Mutating a minibinder against an HP0268 domain protein

The target, an HP0268 domain-containing protein from Sulfurospirillum sp.: MKLKLAKENLVDSENETITLKDILNTLKQNGSAIYYFDNENAHKDLVELVEKLEDKDYSVYFEEVKFGLNDNDYIYEMHIL

The 78-residue starting binder: GEEERYVFLPGQPAIPAKTADGRIIRVTREVDEETNTAKFRVYYGDSEEYIEVTLDSPRTNFQLDKETGTITFIPLPQ

Co-folded model of the target and the binder:
Amino acid sequence: MKLKLAKENLVDSENETITLKDILNTLKQNGSAIYYFDNENAHKDLVELVEKLEDKDYSVYFEEVKFGLNDNDYIYEMHIL
Amino acid sequence: GEEERYVFLPGQPAIPAKTADGRIIRVTREVDEETNTAKFRVYYGDSEEYIEVTLDSPRTNFQLDKETGTITFIPLPQ
Repeated sequence: MKLKLAKENLVDSENETITLKDILNTLKQNGSAIYYFDNENAHKDLVELVEKLEDKDYSVYFEEVKFGLNDNDYIYEMHIL
Repeated sequence: GEEERYVFLPGQPAIPAKTADGRIIRVTREVDEETNTAKFRVYYGDSEEYIEVTLDSPRTNFQLDKETGTITFIPLPQ
């Protein structure tokens, strides 16, 4: 599965993407991680990611965080422990 | 109270937030790369007055209590 990371700047950057394999490798090295996902990801795909991480015995906390007043001014914050 | 969590995007110097009664609160961030600290200012409405906090964690989210207008800073793990 491939997910869009939140953009690195406000202007015209393309989203970088990340795979479950990349996330698991980081977790194996560091034990925990915080990721910010673009709001263009389908919510169901993020739920599936959470389920797969929990199947590997990680604790996952996941919520929307805002950066402005518009309805679309949010990204997803995911803490994996 | 009803709480909303906010994050600064890379390169974003200010975030507008809104209370339940429609007041605008602006939170600004100025990063000092020499000290790896950040200065945050909270402005209420049209006032030039502000509350200032300096934190040694430039990666800091904040939470707004929409009923009271209270801003709470949440440093992220380094």

The site centred on the target's Glu63–Lys66 strand and the Phe67–Leu69 loop after it. The binder's first strand paired with that strand through backbone hydrogen bonds, while the binder's next loop reached the target's Glu8 and Leu10. All structures and binding effects here were predicted by computation, and none was measured. Each candidate was built on and compared with the reference, the best design up to that point.

The first candidate, p.Val7Ala/p.Pro16Asn, came out ahead in the prediction. In the binder's first strand, Ala7 gave up valine's contacts with target Tyr36 and Ile75 but kept Val65 and the backbone bond to Lys66. In the second strand, Asn16 retained target Leu69 and released Gly68. The binder's Leu9, Gly11 and Leu76 gained contacts with target Asn9, Glu8 and Ile34, respectively. A smaller residue 7 may have let the chains settle together, though either mutation could have been responsible. Both entered the reference.

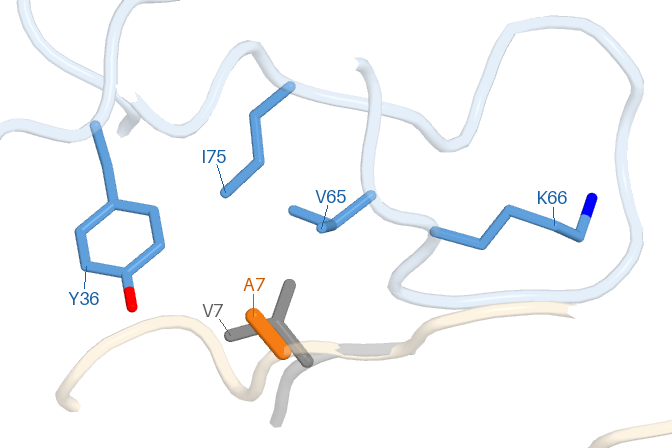
Binder p.Val7Ala near target Tyr36, Val65, Lys66 and Ile75, with the old side chain gray, the new one orange and target residues blue. Only one of the repeated predictions is pictured each time, with dashes for its possible hydrogen bonds; the text follows the consensus of the predictions, so the two can differ.

With p.Arg5Asn/p.Ala7Trp, the prediction fell far behind. Binder Asn5 kept its backbone bond but lost arginine's salt bridges to target Glu63 and Glu77. Trp7 reached target Tyr36 and Ile75, yet the new contacts of binder Leu9, Gly11 and Leu76 disappeared. Lost charge and added bulk were both plausible causes.

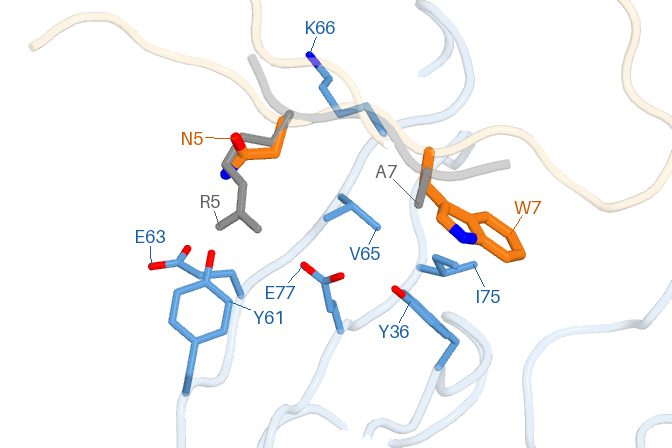
Binder p.Arg5Asn/p.Ala7Trp with target Tyr36, Glu63, Val65, Lys66 and Glu77.

The pair p.Tyr6Ile/p.Asn16Trp also came out far behind, and its placement on the target was uncertain. Binder Tyr6 had lain against target Lys66, and Asn16 against Leu69. An aromatic ring suits lysine's long hydrocarbon stem, but no dependable model showed what the replacements did.

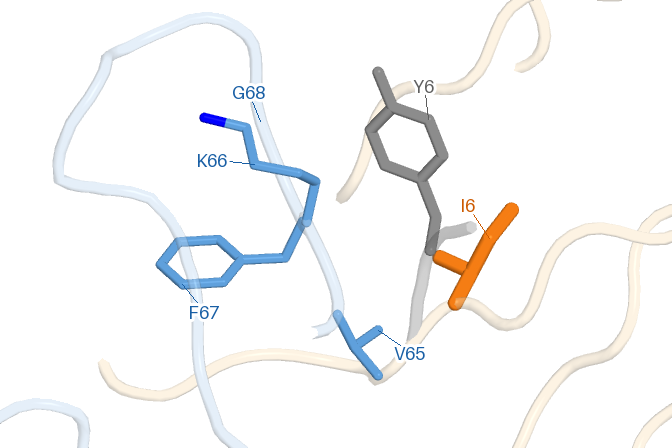
Binder p.Tyr6Ile beside target Val65, Lys66, Phe67 and Gly68.

Candidate p.Glu4Lys/p.Arg5His trailed by a wide margin, likewise without a reliable binding arrangement. It put a positive charge where binder Glu4 had touched target Lys66, and replaced arginine with a shorter, mostly neutral residue. Both changes probably spoiled the charge match.

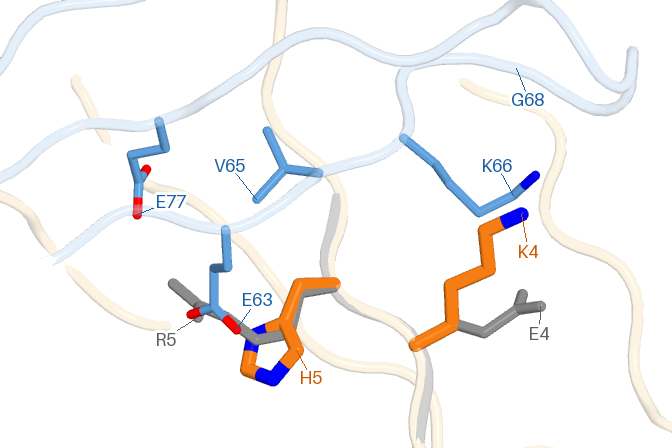
Binder p.Glu4Lys/p.Arg5His laid onto the reference pose, near target Glu63, Lys66 and Glu77.

For p.Leu9Met/p.Arg59Leu, the result was far behind the reference. In the binder's loop, Met9 kept target Leu10, Phe67 and Ile75 but lost Asn9. Binder Arg59, in another loop, had grazed target Ile34 and Tyr36, whereas leucine made no lasting contact. The backbone bond from binder Gly11 to target Glu8 also went, suggesting a shifted loop.

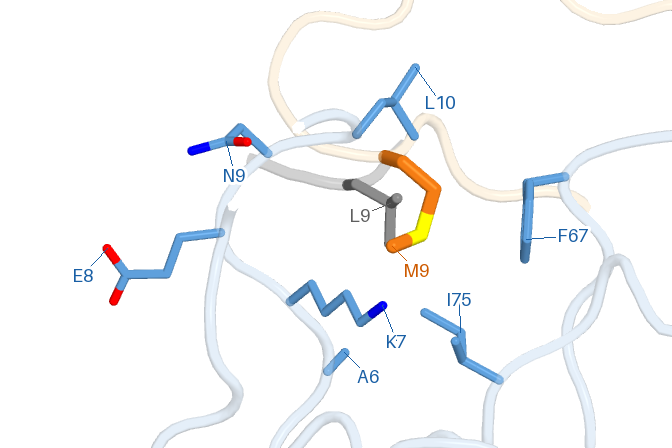
Binder p.Leu9Met among target Asn9, Leu10, Phe67 and Ile75.

Combining p.Ala7Leu/p.Pro77Phe put the design well behind in the prediction. Binder Leu7 reached target Tyr36, while Phe77, near the binder's end, only brushed the target Ile34 that proline had rested on. Binder Leu9, Gly11 and Leu76 again lost their added contacts, perhaps because larger side chains propped the surfaces apart.

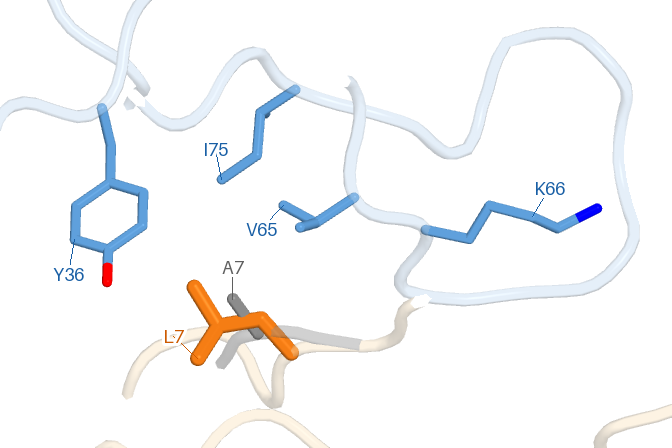
Binder p.Ala7Leu with target Tyr36, Val65, Lys66 and Ile75.

The p.Lys18Thr/p.Leu76Asn candidate came out behind. Thr18, in the binder's second strand, sat more firmly on target Leu69 than lysine had. Binder Asn76 traded hydrophobic contact with target Ile34 for hydrogen bonds to Tyr36 and Glu77. Such bonds compete with water and may not have repaid the loss.

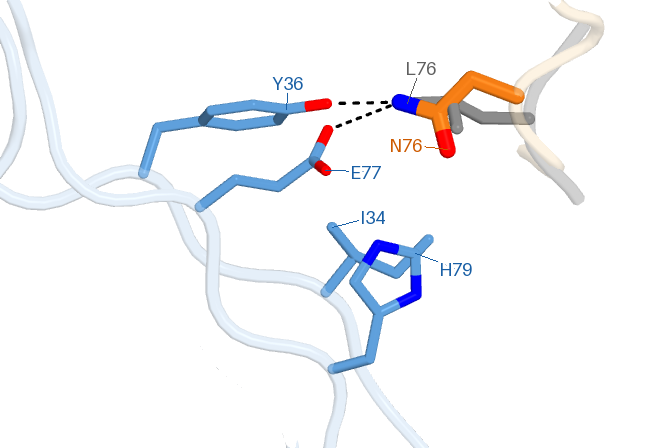
Binder p.Leu76Asn near target Ile34, Tyr36, Glu77 and His79.

Next, p.Asn16Leu/p.Asp32Asn finished about level, leaving the reference in place. Binder Leu16 touched target Leu69 just as asparagine had, and residue 32, in the third strand, stayed off the interface. Position 16 seemed to tolerate either polar or hydrophobic character at this size.

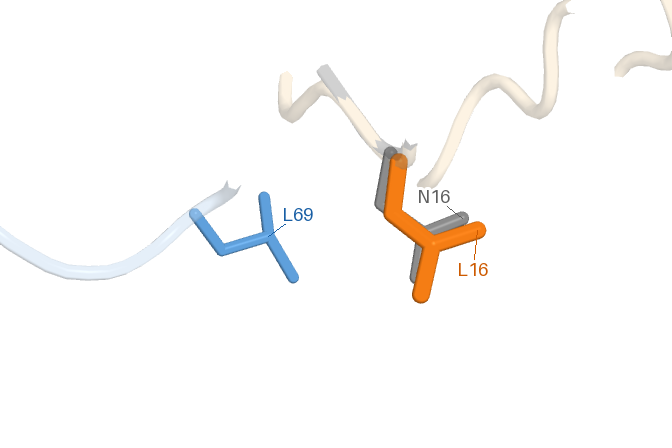
Binder p.Asn16Leu beside target Leu69.

The prediction placed p.Leu9Tyr/p.Arg59Ala far behind. Binder Tyr9 kept leucine's partners and added target Ala6 and Lys7, while Ala59 made no stable contact. However, the binder lost its Gly11 bond to target Glu8 and its packing of Arg5 on Val65 and Leu76 on Ile34. Both mutations at binder position 9 had come with removal of Arg59, so their effects could not be separated.

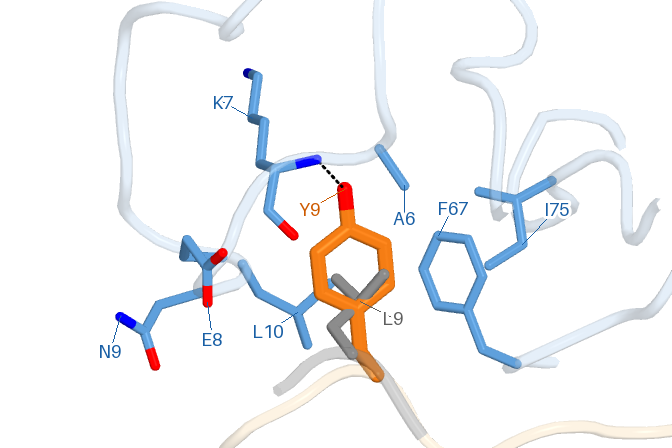
Binder p.Leu9Tyr with target Ala6, Lys7, Asn9, Leu10, Phe67 and Ile75.

Candidate p.Ile15Phe/p.Ile24Val came out a long way behind. Phe15, in the binder's second strand, still met target Phe67, and Val24, in the third, lost a faint touch on Leu69. Binder Glu4 gained a salt bridge to target Lys66, but Leu9 and Gly11 let go of target Asn9 and Glu8. The bulkier ring may have displaced that binder loop.

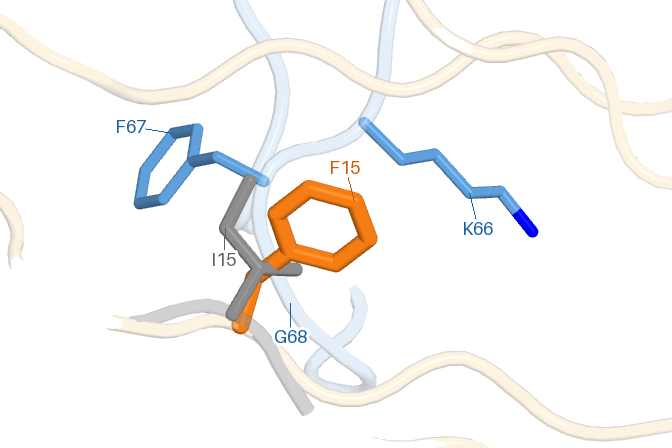
Binder p.Ile15Phe near target Lys66, Phe67 and Gly68.

With p.Glu4Gln/p.Tyr6Glu, the design dropped far behind and could not be placed with confidence. Both original binder residues had touched target Lys66. Moving the negative charge along the strand at the expense of the ring apparently made a poor substitute.

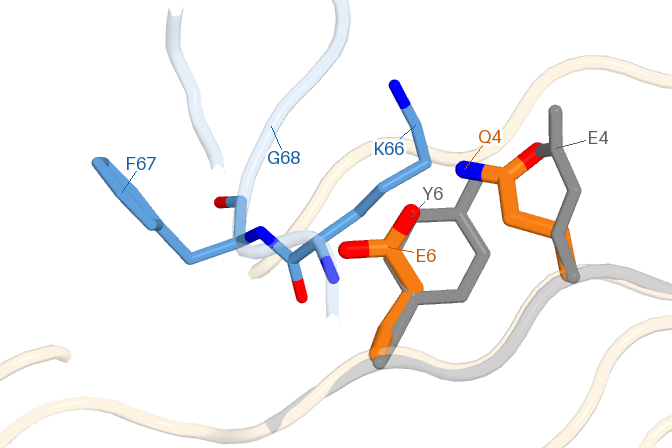
Binder p.Glu4Gln/p.Tyr6Glu laid onto the reference pose, near target Lys66, Phe67 and Gly68.

The pairing p.Arg5His/p.Tyr6Trp landed behind in the prediction. Binder His5 kept only the backbone bond to target Lys66, and Asn16 left target Leu69. Binder Trp6 spread across target Lys66, Phe67 and Gly68, but that wider coverage seemingly did not offset the missing salt bridges.

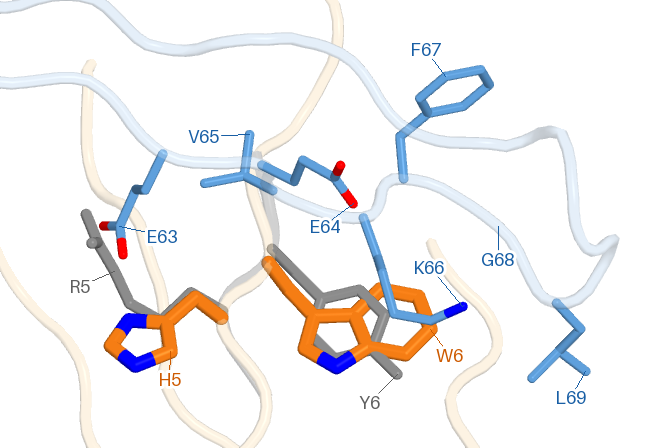
Binder p.Arg5His/p.Tyr6Trp along target Glu63 to Leu69.

Candidate p.Gly11Asn/p.Thr60Val came out ahead. In the binder's loop, Asn11 preserved the backbone bond to target Glu8 and added another hydrogen bond to it, as suits an amide beside an acidic residue. Binder residue 60, in the sixth strand, had no sustained target contact before or after. The extra bond was the visible explanation, although valine may have stabilised its strand. Both mutations joined the reference.

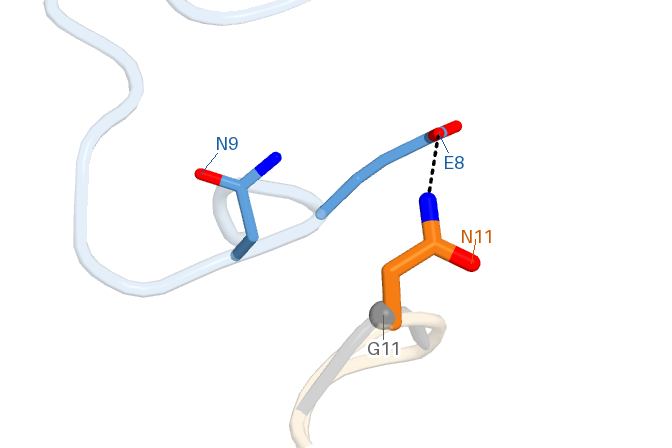
Binder p.Gly11Asn beside target Glu8 and Asn9.

Against this reference, p.Pro10Gly/p.Ala17Gly fell far behind. Binder Pro10 had rested on target Glu8, whereas glycine only skimmed Lys7 and Glu8. Binder Leu9 exchanged target Asn9 for Ala6 and Leu10, and residue 17 remained marginal to target Leu69. The glycines probably loosened the loop and second strand.

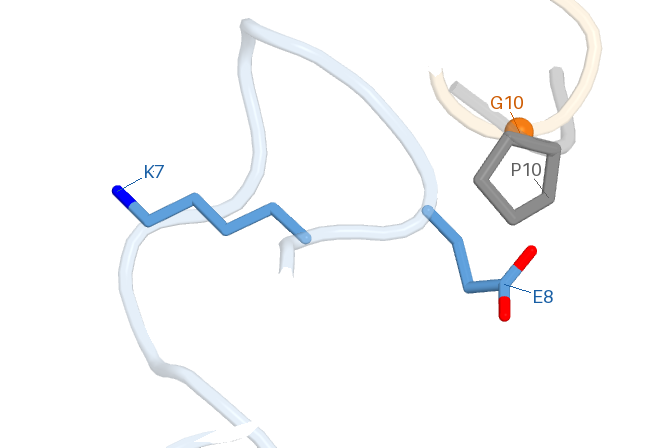
Binder p.Pro10Gly near target Lys7 and Glu8.

The prediction put p.Ala7Val/p.Ile24Ala behind. Restoring binder Val7 recovered target Tyr36 and Ile75, and binder Lys18 settled on target Leu69 as Ala24 withdrew from it. The outcome fitted a preference for alanine at position 7, but trimming Ile24 could also have unsettled the binder's fold.

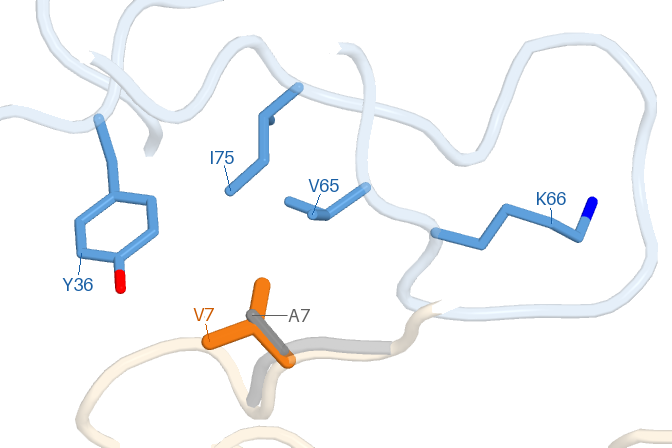
Binder p.Ala7Val with target Tyr36, Val65, Lys66 and Ile75.

Candidate p.Arg5Trp/p.Gln12Phe came out far behind. Binder Trp5 kept the backbone bond but none of arginine's salt bridges or packing. In the binder's loop, Phe12 lay against target Asn9, Leu10 and Phe67, but lost glutamine's hydrogen bond to the Phe67 backbone. Aromatic bulk appeared to be a poor exchange for these polar links.

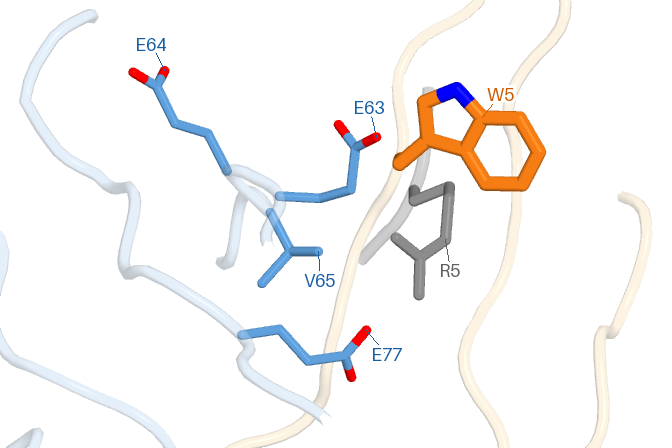
Binder p.Arg5Trp near target Glu63, Glu64, Val65 and Glu77.

The best design carried p.Val7Ala/p.Gly11Asn/p.Pro16Asn/p.Thr60Val and came out far ahead of the start, with a confidently predicted interface.

Its sequence: GEEERYAFLPNQPAINAKTADGRIIRVTREVDEETNTAKFRVYYGDSEEYIEVTLDSPRVNFQLDKETGTITFIPLPQ

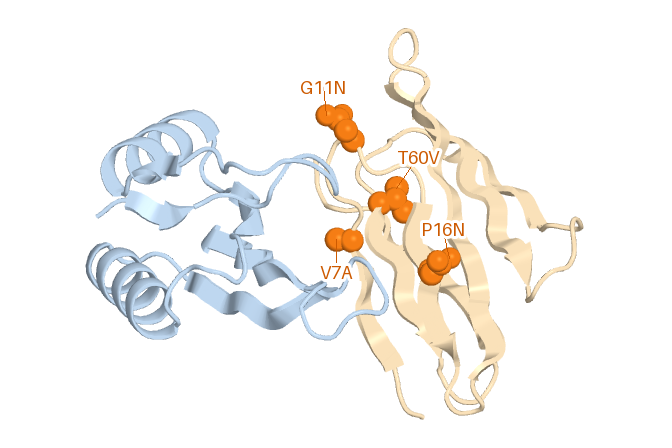
The final complex, with the target pale blue, the binder pale orange and side chains that differ from the start as orange spheres.

Because mutations came in pairs, the preferences at single positions remained inferences. The predictions favored a binder strand paired with target Lys66 through positions 5 and 7, with a long, positive arginine at 5 for target Glu63 and Glu77 and a small alanine at 7 against Val65. They also favored an acidic residue at 4 and an aromatic one at 6 beside target Lys66.

In the binder's loop, the favored set was leucine at 9 against target Phe67 and Ile75, rigid proline at 10, asparagine at 11 for target Glu8, and glutamine at 12 for the target Phe67 backbone. Binder Ile15 covered target Phe67, Asn61 bonded to target Glu77 and Pro77 rested on target Ile34, while position 16 accepted asparagine or leucine against target Leu69. The predictions argued against removing binder Arg5, enlarging residue 7, adding glycines at 10 and 17, or using bulky rings simply to touch more of the target.